The surface that this nanobody covered on its target, a Mut7-C RNAse domain-containing protein, was assembled from helices, strands and the loops between them.

Target sequence: MTKIIVDGMLGNVAKWLRLLGIDTYYERDLEDDKLIELASKYNAILITGDEELSFKAFRKNIKVILLKNKLTKKSMIKKVLSELNINKNNLEIGSRCIRCNNLLKPIDKNLISNKLPKKIIENNDEFWYCDKCDKIYWYGSHWRNIEKELNEILA

Starting nanobody: QVQLVESGGGVVQTGDSLMLSCTVSGHTVSSLSVGWFRQTPRKQREFVAAIRRILSSKIYGNSVKGRFTVSRDNAKNMVYLRMNSLKPEDTAVYFCAVGENLLKDGRSPDDYDYWGQGTQVTVSS

In silico complex, binder last:
């Protein structure tokens, strides 16, 4: 499985990749040398918008995807998917916590019924949980709100 | 070429359980939305159950909720419908369907691209 490390300046890209179910390492405020060290250690692909970091990593035989600042977020994500040769039909969309990258776990509705508005509990049968972030997920309006953008990225 | 073959239909009595299977070839089930529909002679095709691409979330028609369970086995490339507490009203031809468009709700036949030929389930009094 290809490991991916995203530069701290590309937090929105990292969140979108996680939304698509892609295992994406991202930490805000990592220094360039640490990013290179981690990419080398894990044989990971480095994703950055920083040309200087890209060049430095390339010289150390680290595979790099450079996302220039003129690209829209949609174009950046499409470029990443293309360069990783990801088959869009194999994505496990929604399987990961967008905050911490952990795989989400199913959770019984009864265990969380008092943590969410009654309407959400009444209208949904399945819930997922990130035990690291203490965050509950379900198929709701946030997916419908990004539907157009998601279709365009995956088209 | 994507092909779907349903199996497991038959004649059962009220209160019985039955499990339908759908074998998918020519595509990877984990990358698809999957659904079950049923049709009786007097009615249009009725939504039974689905698994969406997003979150692999499961949805059920109101008439089967709590009695039926949809599932899939990605390793075997198969889709299942377990039907418990069967009633005469569940008598129908059951169709397995899959769709490539991940953003469809999954309740409409138009959300799906490929269909099986159906398997008959008959529930006697």
């Amino acid at each position: 499985m290809t490991k991916i490390i995203v530069d701290g300046m590309l937090g929105n890209v990292a969140k979108w990749l996680r939304l698509l179910g892609i295992d994406t390492y991202y930490e805000r405020d990592l220094e360039d040398d640490k990013l290179i060290e981690l990419a080398s250690k894990y044989n990971a692909i480095l994703i950055t918008g920083d040309e200087e970091l890209s060049f430095k990593a390339f010289r150390k035989n680290i595979k790099v995807i450079l996302l220039k600042n003129k690209l829209t977020k949609k174009s950046m994500i499409k470029k990443v998917l293309s360069e990783l040769n990801i088959n869009k039909n194999n994505l496990e969309i929604g399987s990961r916590c967008i905050r911490c990258n952990n795989l989400l776990k199913p959770i019984d509705k009864n265990l969380i019924s008092n943590k969410l508005p009654k309407k959400i509990i009444e209208n949904n049968d399945e819930f997922w949980y990130c035990d690291k972030c203490d965050k509950i997920y379900w198929y709701g309006s946030h997916w419908r709100n990004i539907e157009k953008e998601l279709n365009e990225i995956l088209a | 070429q994507v092909q779907l073959v349903e199996s497991g239909g038959g004649v059962v009595q009220t209160g019985d359980s039955l499990m339908l299977s759908c074998t998918v070839s020519g595509h990877t089930v984990s990358s698809l939305s999957v659904g079950w529909f049923r049709q009786t002679p007097r009615k249009q095709r009725e939504f039974v159950a689905a698994i969406r691409r997003i979150l692999s979330s499961k949805i059920y028609g109101n008439s089967v909720k709590g009695r039926f369970t949809v599932s899939r086995d990605n390793a075997k490339n198969m889709v299942y419908l377990r039907m418990n507490s069967l009633k005469p009203e569940d008598t129908a031809v059951y169709f397995c369907a899959v769709g490539e468009n991940l953003l469809k709700d999954g309740r409409s036949p138009d959300d799906y691209d490929y269909w099986g030929q159906g398997t008959q389930v008959t529930v006697s009094s």

Residues are numbered sequentially along each chain, rather than by an antibody convention. Every structure and every verdict here came from computation, with no affinity measured.

On one side of the site lay the target's K88 to G94 segment. Beside it were the aromatic residues W128, Y137, W138, Y139 and W143, and a helical face bearing E147, L150, N151 and L154. The binder laid its CDR2 loop across the segment and the aromatic patch, with CDR3 against the helix, while its framework K65 formed a salt bridge with target D125. Each design was compared with the parent sequence, meaning the best one up to that point.

The predicted effect of R53L/L55V, both in CDR2, was much weaker binding. In the parent, binder R53 had hydrogen-bonded to the backbone of target K88 and L91. Binder L55 had shared a backbone hydrogen bond with target I93 and rested against G94, W128, Y139 and W143. Leucine has no side-chain donor and valine has a shorter reach, so either edit could have done harm, and the variant could not be placed reliably.

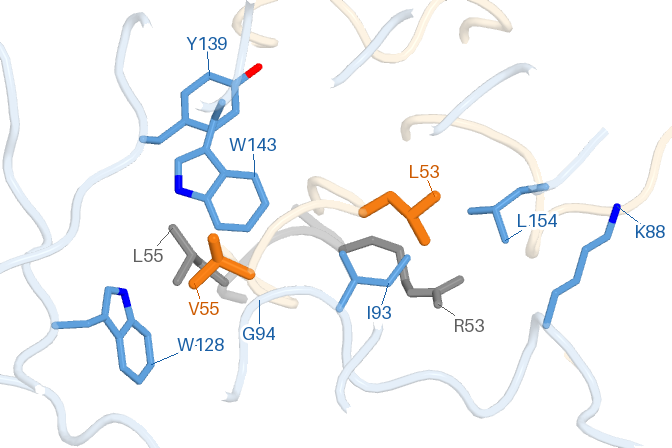
R53L/L55V near target K88, I93, Y139 and W143, with old side chains gray, new ones orange and target residues blue. Throughout, dashed lines are the polar contacts of just the one model drawn; some don't hold up in repeat predictions, and the text doesn't count them.

Variant R53L/L55F had lower predicted affinity than the parent. Phenylalanine might have suited the target's aromatic patch, but the arginine's hydrogen bonds were again given up. With no trustworthy model of the complex, the two effects could not be separated.

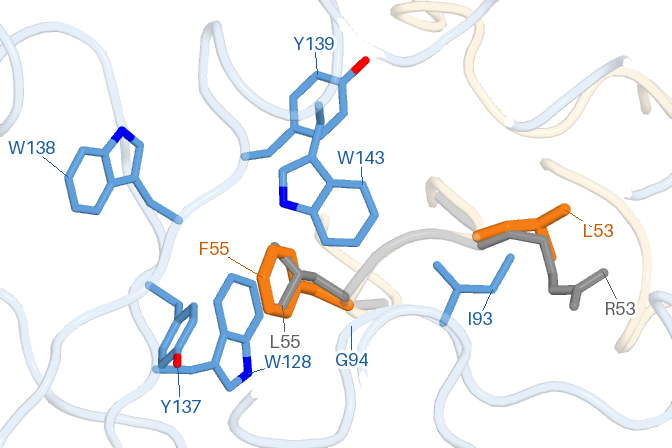
R53L/L55F with target I93, W128, Y139 and W143.

L55S/L102E was predicted to make the binder far less sticky toward the target. Binder L102, in CDR3, had lain against target I93 and L154. No convincing binding mode emerged, plausibly because two hydrophobic contacts had been traded for a small polar group and a charge that is costly to bury.

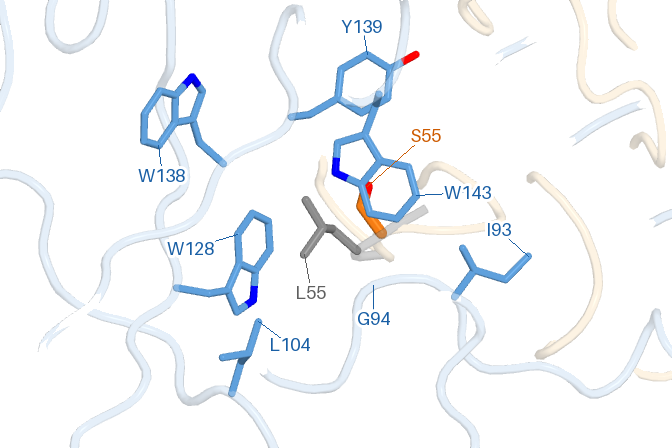
L55S, overlaid on the parent's pose, with target I93, W128, Y139 and W143.

The T28S/S57G variant was expected to bind less strongly than the parent. Binder T28 in CDR1 had made no lasting contact, and S57 in CDR2 had only grazed target E126, W128 and Y139. The variant's placement was uncertain, and such slight contacts did not explain the loss, although glycine may have loosened the loop.

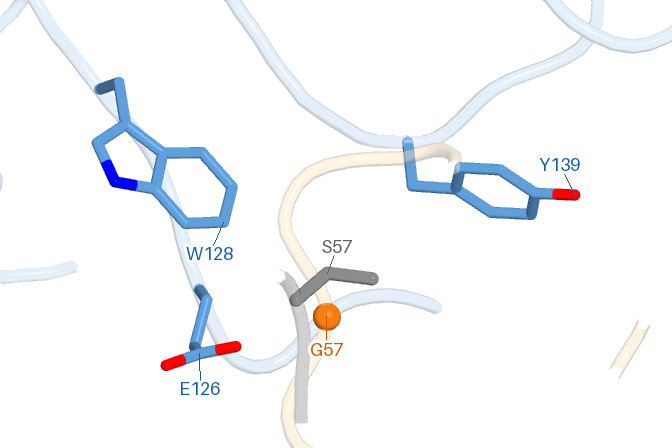
S57G, overlaid on the parent's pose, with target E126, W128 and Y139.

The S33A/S57M form performed better in the predictions and became the parent sequence. Binder position 33, in CDR1, stayed clear of the target, whereas M57 settled against Y139, a good chemical partner for its flexible, nonpolar chain. Binder R52 exchanged its packing against Y139 for a hydrogen bond and gained a salt bridge to E147. Binder I54 shifted from Y139 toward E147, and R53 lost its bond to K88. The methionine was the more obvious contributor, but neither edit was tried alone.

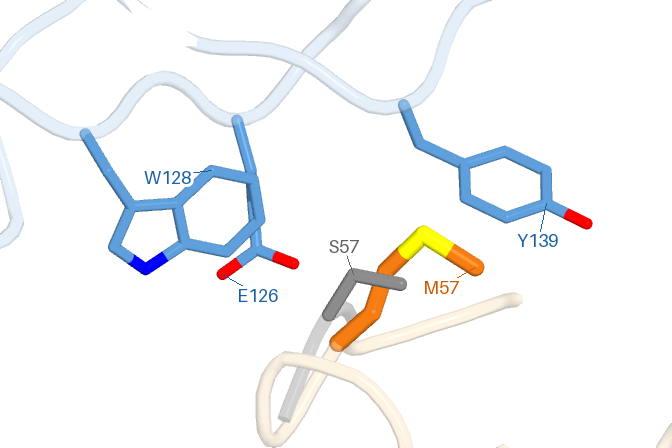
S57M with target E126, W128 and Y139.

With L102Y, the computed result was weaker binding. Tyrosine touched the same target residues as the leucine had in this parent, K88, I93 and L154, so the contacts offered no explanation. Its hydroxyl may have been poorly accommodated in largely nonpolar surroundings.

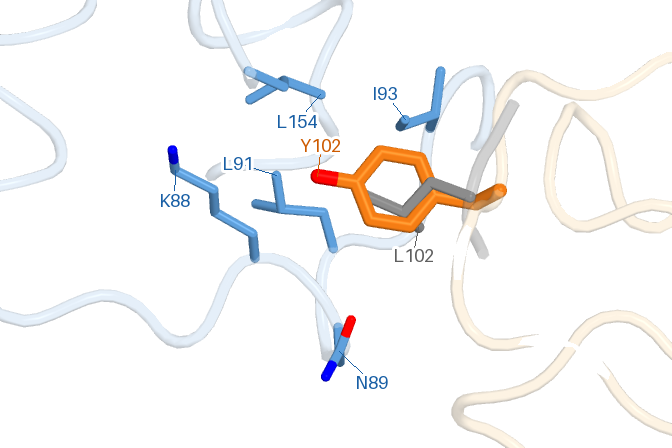
L102Y with target K88, I93 and L154.

Predicted affinity was far lower for I54V/L55R, and no dependable complex was obtained. Binder I54 had contacted target I93, W143 and E147, next to L55 in the aromatic patch. Trimming one side chain while putting a charge on its neighbor probably disrupted this hydrophobic center.

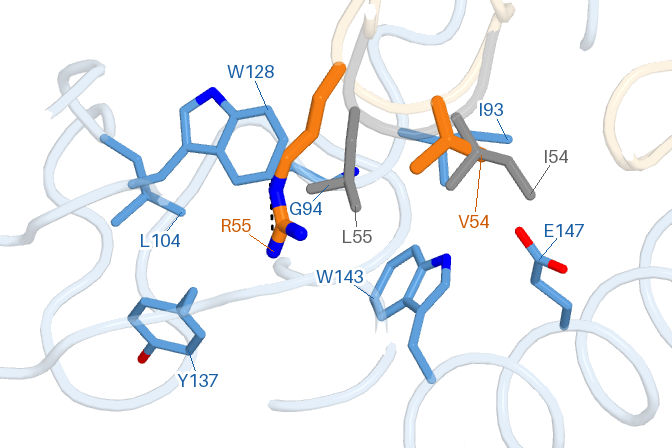
I54V/L55R with target I93, W128, W143 and E147.

E100F, in CDR3, made the modelled binder stickier and was carried forward. The glutamate had scarcely reached target N89, whereas the phenylalanine lay against it. In CDR1, new hydrogen bonds joined binder H27 to N90, S30 to E92 and S31 to the backbone of N89, although R53 lost a bond to that backbone and L103 lost touch with L150. The ring seemed to help seat the neighboring loop, so its benefit may have been partly indirect.

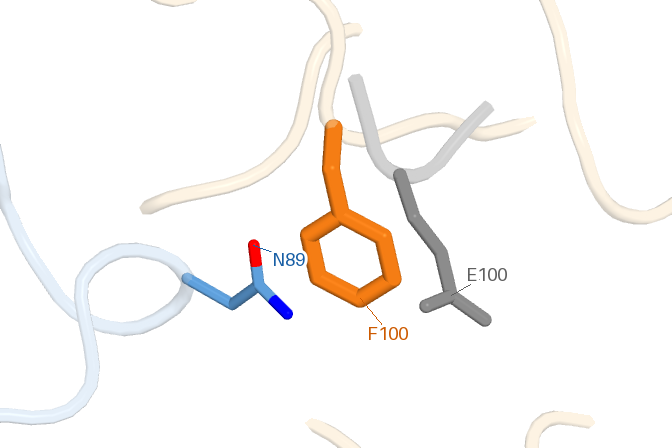
E100F with target N89.

The L55Y/L102F variant was predicted to bind more strongly and became the next parent. Binder Y55 kept the backbone bond to I93 and all the leucine's neighbors, reached further to Y137 and W138, and hydrogen-bonded to W143. Tyrosine thus offered both a broad face and a polar tip to the aromatic patch. Binder F102 added L150 to its contacts with I93 and L154, while K58 lost some packing against E126. Both rings plausibly helped, though this design could not apportion the gain.

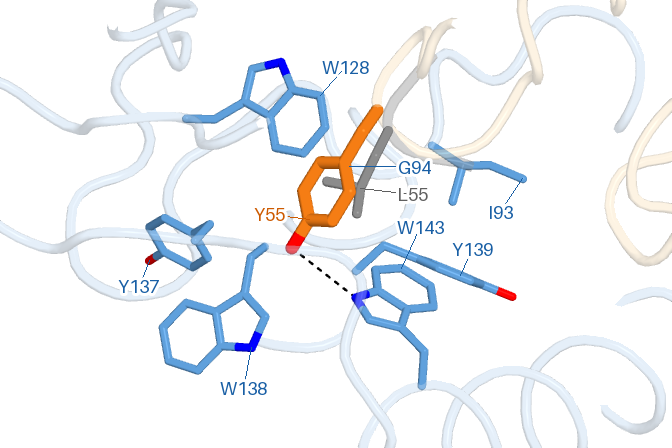
L55Y with target I93, W128, Y137, W138, Y139 and W143.

Against the target, the F100L/L103Y form, edited twice in CDR3, was computed to perform worse. Binder L100 still touched N89, but the bond from H27 to N90 disappeared. Binder Y103 retained the leucine's contact with N151 and lost that with E147. Either the smaller residue at 100 or the bulkier one at 103 could have been responsible.

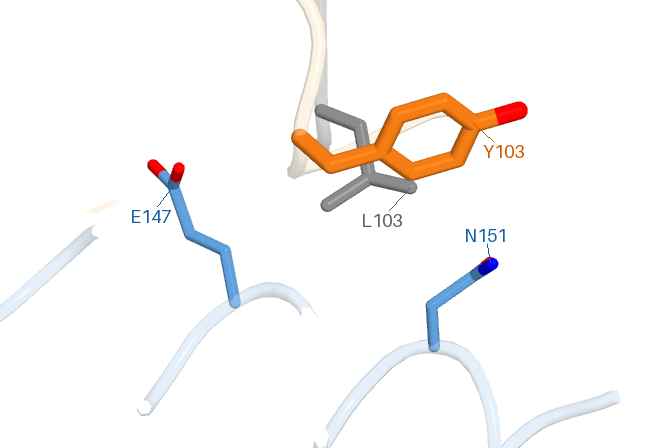
L103Y with target E147 and N151.

The expected effect of the reversion F102L was to weaken binding. Phenylalanine had spanned target I93, L150 and L154, whereas leucine reached only I93. This single edit showed that the ring contributed in its own right, apparently by bridging the target's loop and helix.

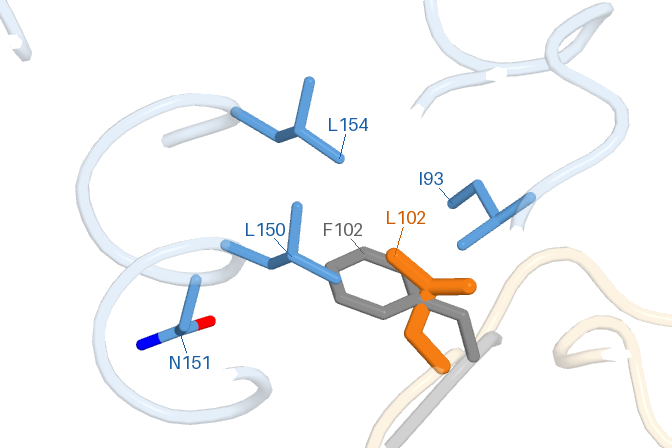
F102L with target I93, L150, N151 and L154.

Variant K58N, in CDR2, had much lower computed affinity. The backbone hydrogen bond from this position to target E126 survived, but binder R52 lost its links to Y139 and E147, and H27 lost its bond to the N89 backbone. The local contacts did not account for so large a change. Removing a positive charge near the acidic D125 and E126 may have shifted the binder as a whole.

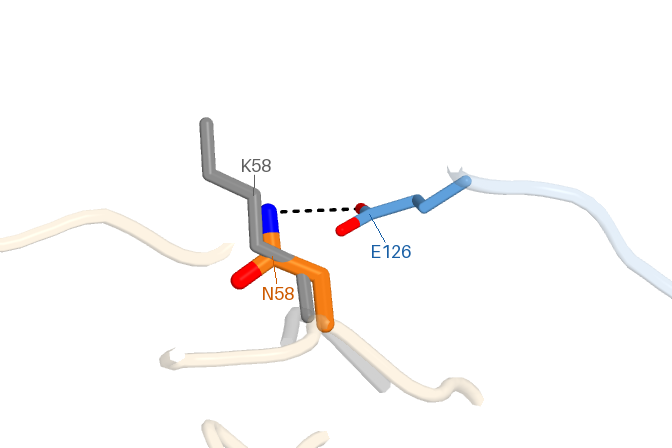
K58N with target E126.

L103I left the binder neither more nor less sticky in the predictions, and the parent was retained. Isoleucine kept E147, added I93, L150 and L154, and made a backbone hydrogen bond to N151. Binder N101 also bonded to N89, and F102 reached A155. However, H27 and S30 lost their bonds to N89, N90 and E92, so gains in CDR3 appeared to be offset in CDR1.

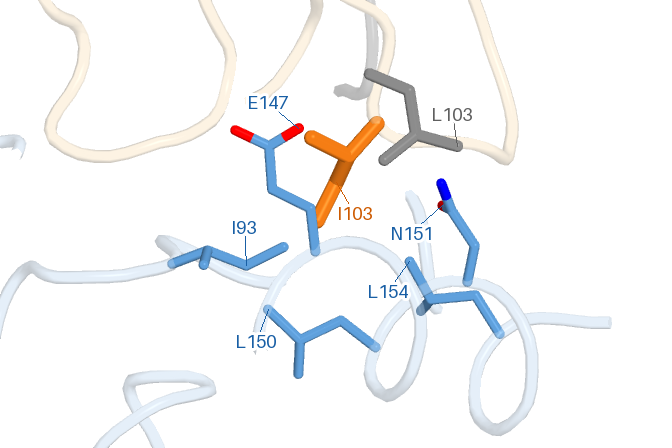
L103I with target I93, E147, L150, N151 and L154.

The I54M/F102N variant was expected to bind far less strongly. Binder M54 kept Y139 and W143 but exchanged E147 for I93, while N102 touched only L154. Binder L103 picked up contacts, yet Y55 lost W138, and the bonds from R52 to Y139 and from H27 to N89 broke. A small polar residue at 102 probably left the hydrophobic patch poorly covered, although the methionine may have shared the blame.

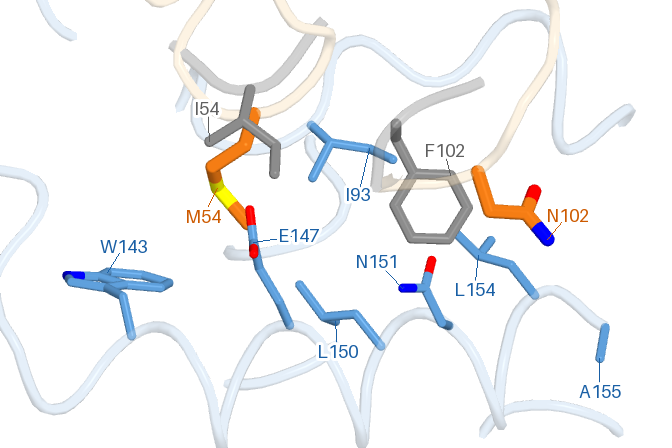
I54M/F102N with target I93, W143, E147, L150 and L154.

The R53I form performed worse than the parent in the predictions. Isoleucine found target I93 but could not replace the arginine's hydrogen bonds to the backbone of K88 and L91. CDR1 rearranged as well, with binder H27 and S30 giving up N90 and E92 and making new bonds to N89 and K88. The exposed backbone here seemed to need a long hydrogen-bond donor, consistent with the poor showing of both designs containing R53L.

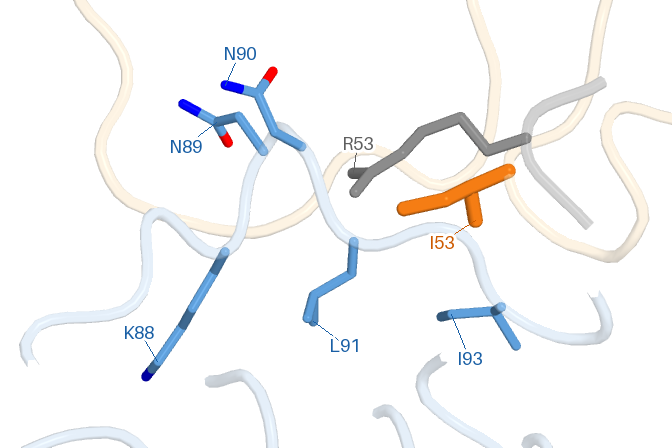
R53I with target K88, N89, L91 and I93.

For S30E, in CDR1, the predicted consequence was much weaker binding. The serine had hydrogen-bonded to target E92, whereas glutamate brought a second negative charge up against it, and binder H27 lost its bond to the N89 backbone. Repulsion in place of a hydrogen bond was the simplest explanation.

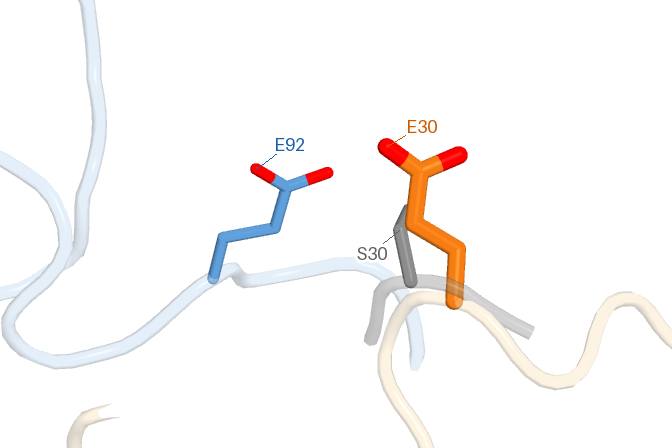
S30E with target E92.

Variant R52L/I54F had far lower predicted affinity and could not be positioned with confidence. Leucine could reproduce neither the hydrogen bond from binder R52 to Y139 nor its salt bridge to E147. Phenylalanine may also have crowded the space that I54 had filled among Y139, W143 and E147.

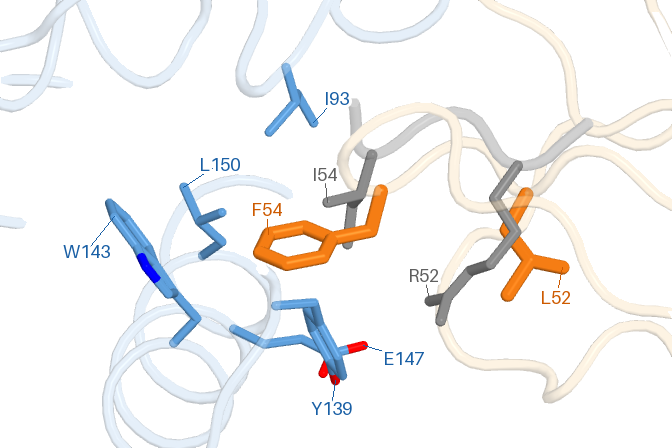
R52L/I54F with target Y139, W143 and E147.

The best design overall carried S33A/L55Y/S57M/E100F/L102F. Its predicted binding was far better than that of the starting nanobody, and its interface was modelled with confidence.

Final nanobody: QVQLVESGGGVVQTGDSLMLSCTVSGHTVSSLAVGWFRQTPRKQREFVAAIRRIYSMKIYGNSVKGRFTVSRDNAKNMVYLRMNSLKPEDTAVYFCAVGFNFLKDGRSPDDYDYWGQGTQVTVSS

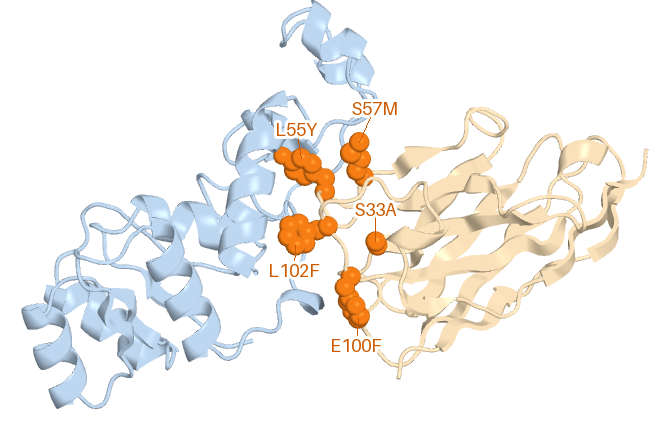
The final complex, with the target pale blue, the binder pale orange and side chains that differ from the start as orange spheres.

On this target, the predictions favored a hydrophobic center with polar contacts around it. At the center, binder Y55 filled the aromatic patch and paired its backbone with target I93, flanked by I54 and M57. In CDR3, phenylalanine was preferred at 102 to cover target I93, L150 and L154, and at 100 to lie against N89, while position 103 accepted leucine or isoleucine. Around these, the predictions favored binder R52 beside target Y139 and E147, R53 against the backbone of K88 and L91, K58 near the acidic loop, and CDR1 hydrogen bonds to N89, N90 and E92.

They disfavored an acid facing target E92, the loss of binder K58, and nonpolar replacements for R53. Designs with small or charged residues at 55, polar groups at 102, or substitutions at 52 or 54 also fared poorly, although most of those edits came in pairs. Added contacts were not enough when the hydrogen bonds at the edge were lost in exchange.